Researcher: The starting design is an antibody Fv against a UPAR/Ly6 domain-containing protein from Oncorhynchus.

Target: VFVFCTGFLLFTVDCCGLRCNLCIGNGCRNTVETCRIDHDTCATVIFKYPLPISYFKRCMKMSAYMLLGSNKDIDAYCCTTNQCN

Starting design: VH: DVQLQESGPSLVKPSQTLSLTCSVTGDSVTSGAWSWIRKFPGNRLEYMGYVLSNGTIIYNPSLKSRISITRDTSKNQYYLDLNSVTTEDTATYYCANISRNYWGQGTLVTVSA VL: DIVLTQSPATLSVTPGNSVSLSCRASQSIDFLLHWYQQKSHESPRLLIKFATQLQSGIPSRFSGSGSGTDFTLSINSVETEDFGMYFCQQLDDDPLTFGGGTKLEIK

How does it sit?

Modeller: All structures and binding outcomes here are computed predictions, not measurements. Binder residues carry HC or LC for heavy or light chain, and numbering is sequential along each chain.

The HC loops lie along the target's helix around S63, M66, L67 and S70. LC F31, L32 and F50 cover a hydrophobic patch including target F47, F56 and L68, while LC aspartates pair with target R36, R58 and K61.

Researcher: Does HC T56R strengthen the hold on the target?

Modeller: No, predicted binding stays roughly where it was. Neither side chain makes a lasting target contact from this CDR-H2 position, and the swap is dropped.

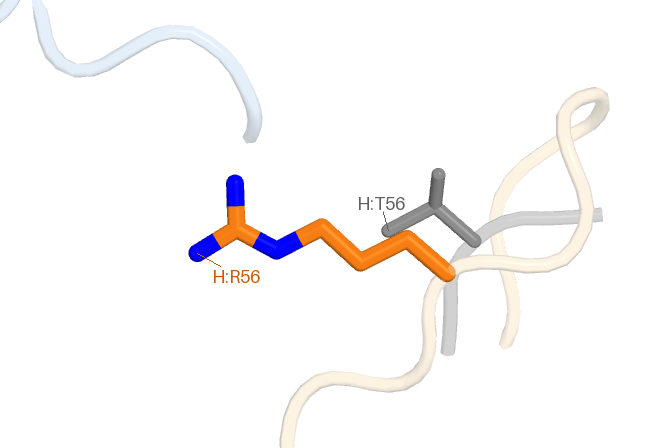
HC T56R is shown with the old side chain gray and the new orange; target residues, blue elsewhere, are too distant to appear. Only one of the repeated predictions is pictured each time, with dashes for its possible hydrogen bonds; the description keeps to bonds found in a majority of the models.

Researcher: Can HC L52W be regarded as beneficial?

Modeller: No, it is predicted to be very detrimental. This CDR-H2 leucine rests against target S63 and M66, whereas the mutant cannot be placed reliably. Tryptophan may be too bulky beside the helix.

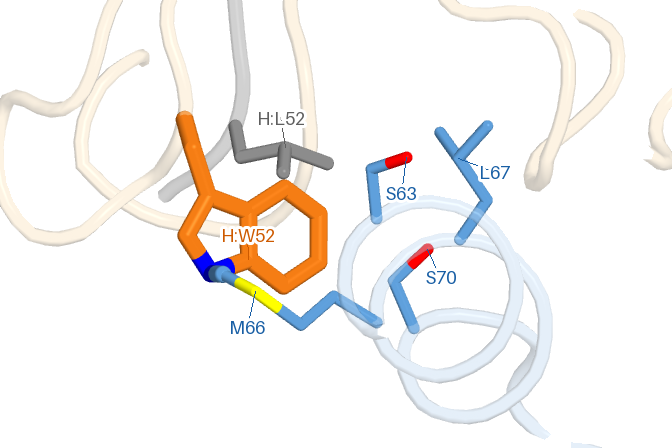
HC L52W is shown with target S63, M66, L67 and S70.

Researcher: Good or bad for binding: HC S53K?

Modeller: Neither, by prediction. Serine only grazes target M66, and lysine finds no steady partner. A salt bridge appears between LC D92 and target R36, but the starting design remains the running best.

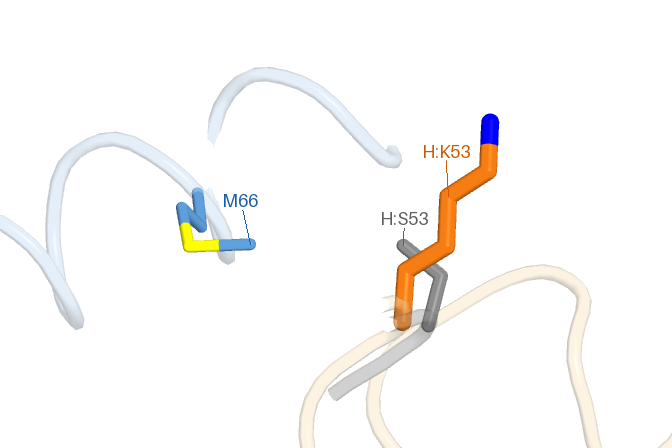
HC S53K is shown with target M66.

Researcher: Does LC D93R strengthen binding?

Modeller: No, predicted binding gets far weaker. This CDR-L3 aspartate forms a salt bridge with target R36, though it also lies near the acidic D38. With arginine, no dependable pose emerges, perhaps because target R36 and K61 repel it.

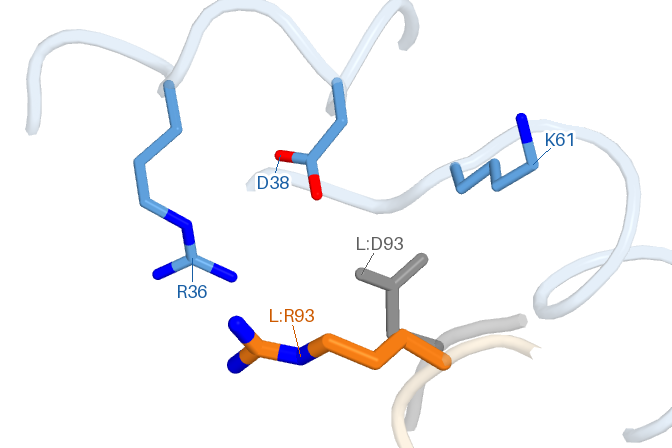
LC D93R is shown with target R36, D38 and K61.

Researcher: Is LC D94T beneficial for engaging the target?

Modeller: Yes, it is predicted to help, and becomes the running best. Aspartate has a salt bridge to target K61 and a hydrogen bond to S63. Threonine hydrogen-bonds to both and nestles against target S63 and A64, so its mix of hydroxyl and methyl seems to suit the helix. HC contacts also shift: HC Y50 and T56 gain packing, while HC N54 and R100 lose contacts.

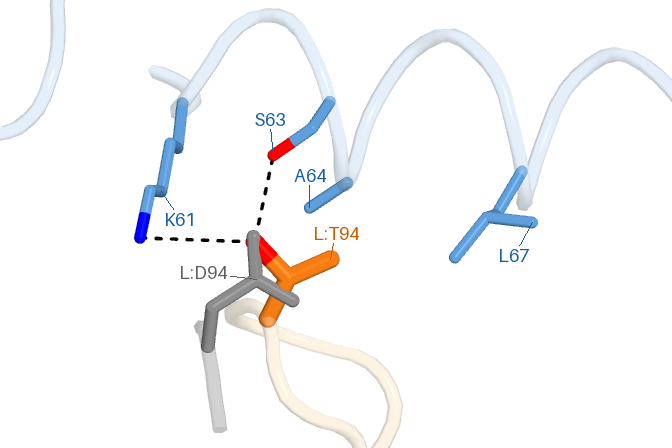
LC D94T is shown with target K61, S63, A64 and L67.

Researcher: Is HC L52I good or bad?

Modeller: Very bad, in the prediction. Both isomers touch target M66, although the mutant loses HC T56's contact with that methionine. Branching nearer the backbone may disturb the loop, but the contacts hardly explain so large a drop.

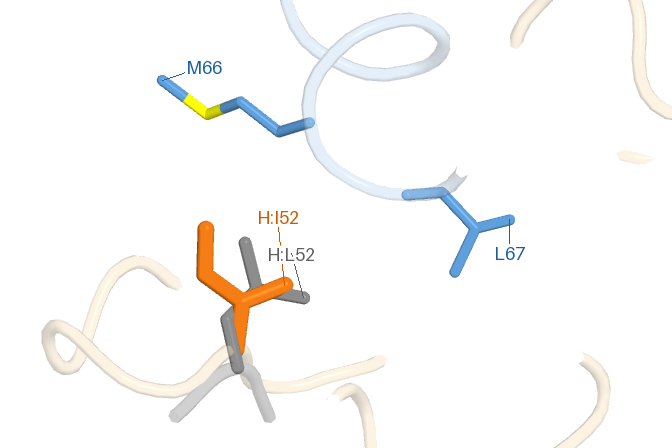
HC L52I is shown with target M66 and L67.

Researcher: Does HC S99P tighten the hold?

Modeller: No, modelled binding is far weaker. This CDR-H3 serine hydrogen-bonds to target S70 and has a backbone hydrogen bond with N71. The mutant has no trustworthy pose, plausibly because proline lacks both the hydroxyl and the backbone NH.

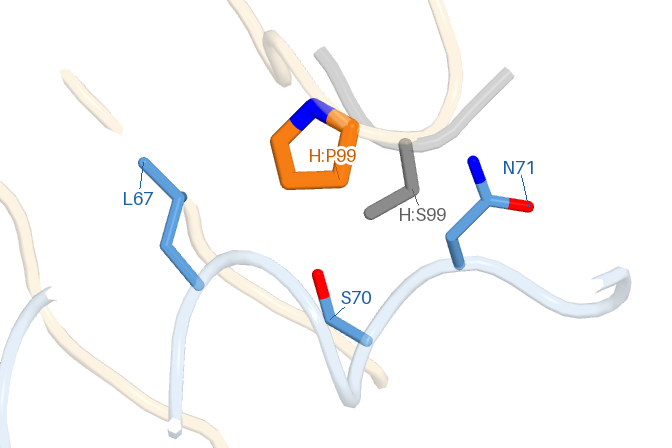
HC S99P is shown with target L67, S70 and N71.

Researcher: Can HC L52R be considered beneficial?

Modeller: No, it is predicted to be highly detrimental. Leucine lies against target M66, while arginine leaves the placement uncertain. With tryptophan and isoleucine also failing, the site appears to need leucine's particular shape as well as its hydrophobicity.

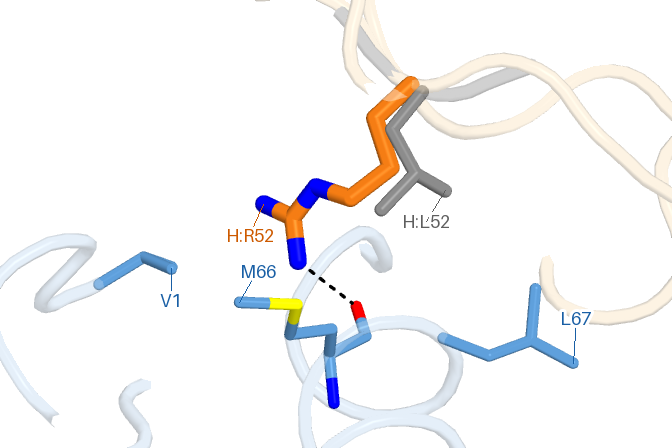
HC L52R is shown with target V1, M66 and L67.

Researcher: Good or bad: LC F50W?

Modeller: Good, by prediction, and it joins LC D94T in the running best. In CDR-L2, tryptophan keeps phenylalanine's contacts with target F47, L68 and I74 and also reaches N71. The larger ring probably covers this patch better, even though LC F31 loses touch with target I24 and F56.

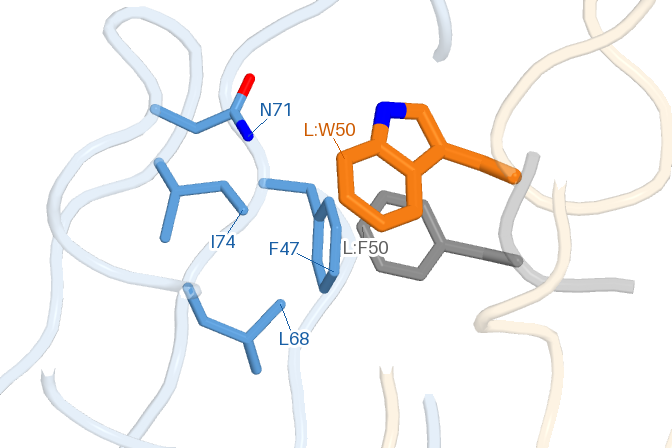
LC F50W is shown with target F47, L68, N71 and I74.

Researcher: Does LC T94G strengthen binding?

Modeller: No, expected binding is much weaker. Glycine removes the side chain that engages target S63 and A64, and no reliable pose remains. It may also loosen the loop.

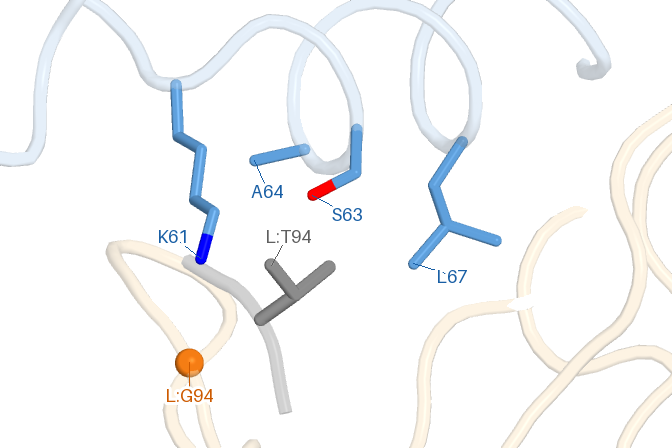
LC T94G is shown with target K61, S63, A64 and L67.

Researcher: Is LC D93S a beneficial swap?

Modeller: No, the predicted loss is large. In the running best, aspartate forms salt bridges with target R36 and K61; with serine, the pose is uncertain. Since removing and reversing the charge both fail, the negative charge probably matters.

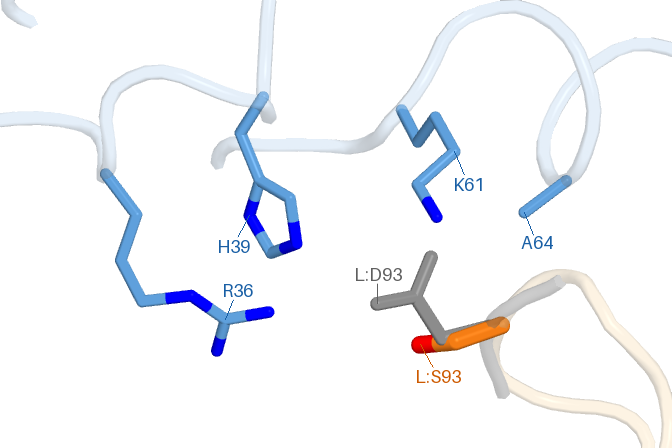
LC D93S is laid onto the earlier design's pose, with target R36, H39, K61 and A64.

Researcher: Good or bad for binding: the reversion LC T94D?

Modeller: Bad, by a wide predicted margin. Aspartate regains the salt bridge to target K61 and still hydrogen-bonds to S63, but loses threonine's packing on S63 and A64 and the backbone hydrogen bond with K61. HC contacts rearrange too. The charge pair apparently cannot compensate.

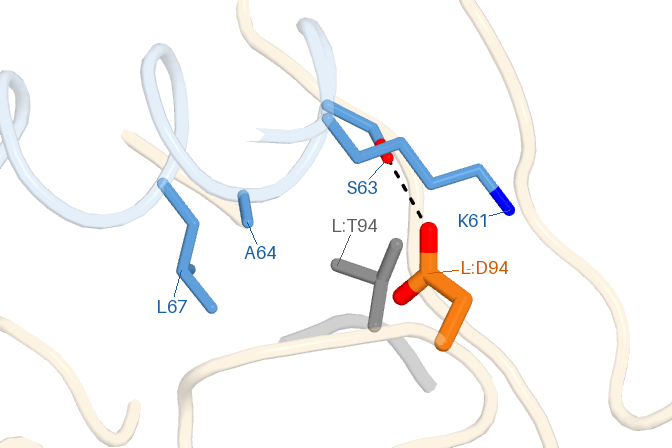
LC T94D is shown with target K61, S63, A64 and L67.

Researcher: Does LC L96E strengthen the hold?

Modeller: No, predicted binding weakens sharply. Both side chains reach target L67 from CDR-L3, but glutamate puts a charge against that hydrophobic residue, which is probably costly. HC L52 also loses its contact with target L67.

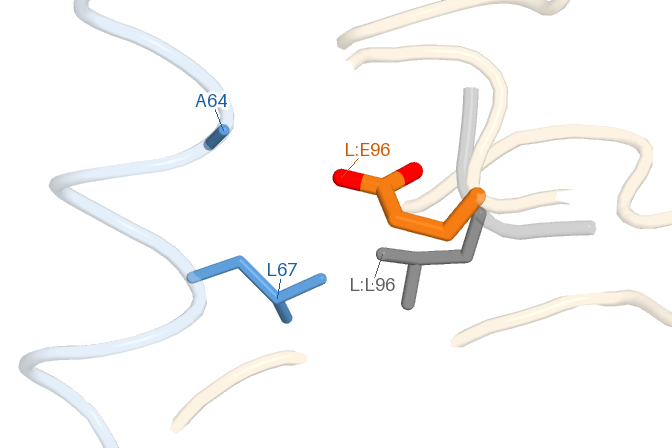
LC L96E is shown with target A64 and L67.

Researcher: Can LC T94I be regarded as beneficial?

Modeller: No, it is modelled as very detrimental. Isoleucine keeps the packing against target S63 and A64 and adds L67, but forfeits the hydrogen bonds to K61 and S63. Packing alone seems insufficient here.

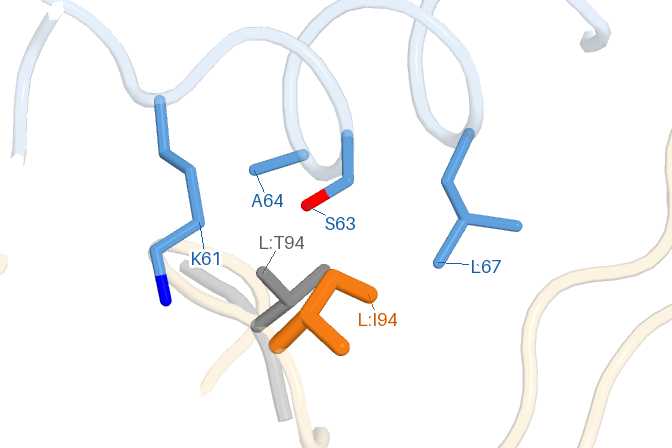
LC T94I is shown with target K61, S63, A64 and L67.

Researcher: Is LC F31N good or bad?

Modeller: Very bad for predicted binding, so it is dropped. Phenylalanine in CDR-L1 leans on target F47. Asparagine instead touches and hydrogen-bonds to target R58, and the binder adopts a different pose, presumably a poorer fit.

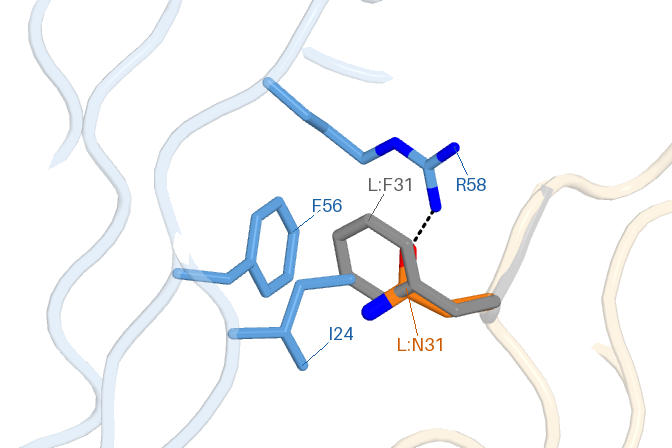
LC F31N is shown with the old binder laid onto the new pose, beside target I24, F56 and R58.

Researcher: Does LC D30V strengthen binding?

Modeller: Yes, predicted binding strengthens, and the swap enters the running best. Aspartate's salt bridge to target R58 gives way to valine packing against I24, F56 and R58, and LC F31 regains target F56. This strand surface seems to reward nonpolar cover more than a charge pair.

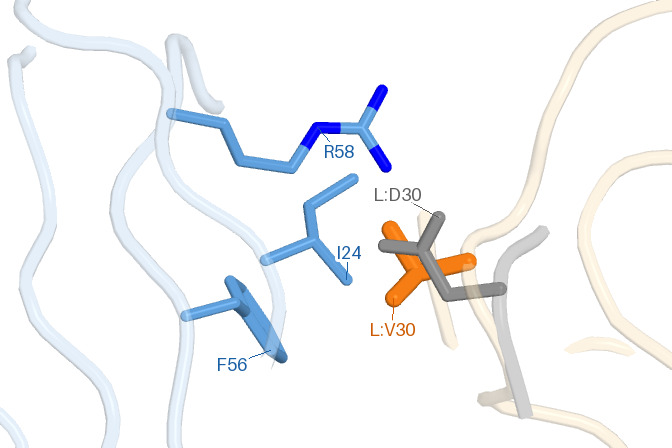
LC D30V is shown with target I24, F56 and R58.

Researcher: On this background, is LC T94D beneficial?

Modeller: No, it is again predicted to be detrimental, though less severely. Aspartate touches target K61 and keeps the S63 hydrogen bond, but lacks threonine's backbone bond with K61 and its fit against S63 and A64. Threonine stays.

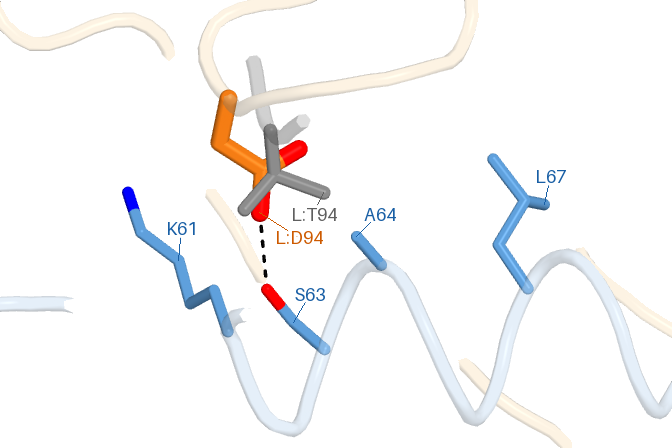
LC T94D is shown with target K61, S63, A64 and L67.

Researcher: Good or bad on this background: LC F31N?

Modeller: Good, with a large predicted gain, and it is kept. Phenylalanine contacts target F47, I53 and F56. Asparagine retains the first two and hydrogen-bonds to the backbone of I53. LC V30 also reaches target I53, and LC S28 gains a backbone hydrogen bond with target R58.

Only LC D30V separates this mutant from the earlier LC F31N mutant, so the benefit depends on that neighbour. Valine may anchor the loop where asparagine can meet the target's backbone.

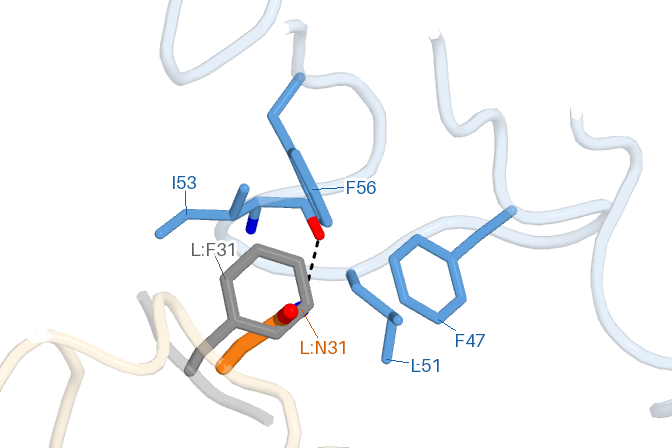
LC F31N is shown with target F47, L51, I53 and F56.

Researcher: Which design is best overall?

Modeller: The one carrying LC D30V/F31N/F50W/D94T, with HC unchanged. It is predicted to bind far better than the start, with a confidently modelled interface.

Final design: VH: DVQLQESGPSLVKPSQTLSLTCSVTGDSVTSGAWSWIRKFPGNRLEYMGYVLSNGTIIYNPSLKSRISITRDTSKNQYYLDLNSVTTEDTATYYCANISRNYWGQGTLVTVSA VL: DIVLTQSPATLSVTPGNSVSLSCRASQSIVNLLHWYQQKSHESPRLLIKWATQLQSGIPSRFSGSGSGTDFTLSINSVETEDFGMYFCQQLDDTPLTFGGGTKLEIK

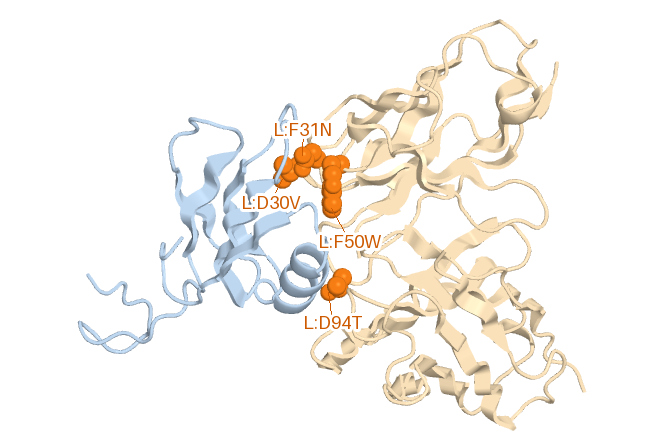
The whole final complex is shown with the target pale blue, the binder pale orange and side chains that differ from the start as orange spheres.

Researcher: What does this target want from a binder?

Modeller: The predictions favor nonpolar cover on its strands: valine at LC 30 against target I24 and F56, and tryptophan at LC 50 against target F47 and I74. With that valine present, they favor asparagine at LC 31, bonding to target I53's backbone.

Along the target's helix, they favor leucine at HC 52 and LC 96 near M66 and L67, serine at HC 99 for S70, and threonine at LC 94, which both packs and hydrogen-bonds around S63. LC 93 is best left as aspartate beside target K61.

They disfavor reshaping HC L52, proline at HC 99, glutamate at LC 96, losing the acid at LC 93, giving up either role of LC T94, and asparagine at LC 31 while LC 30 remains aspartate.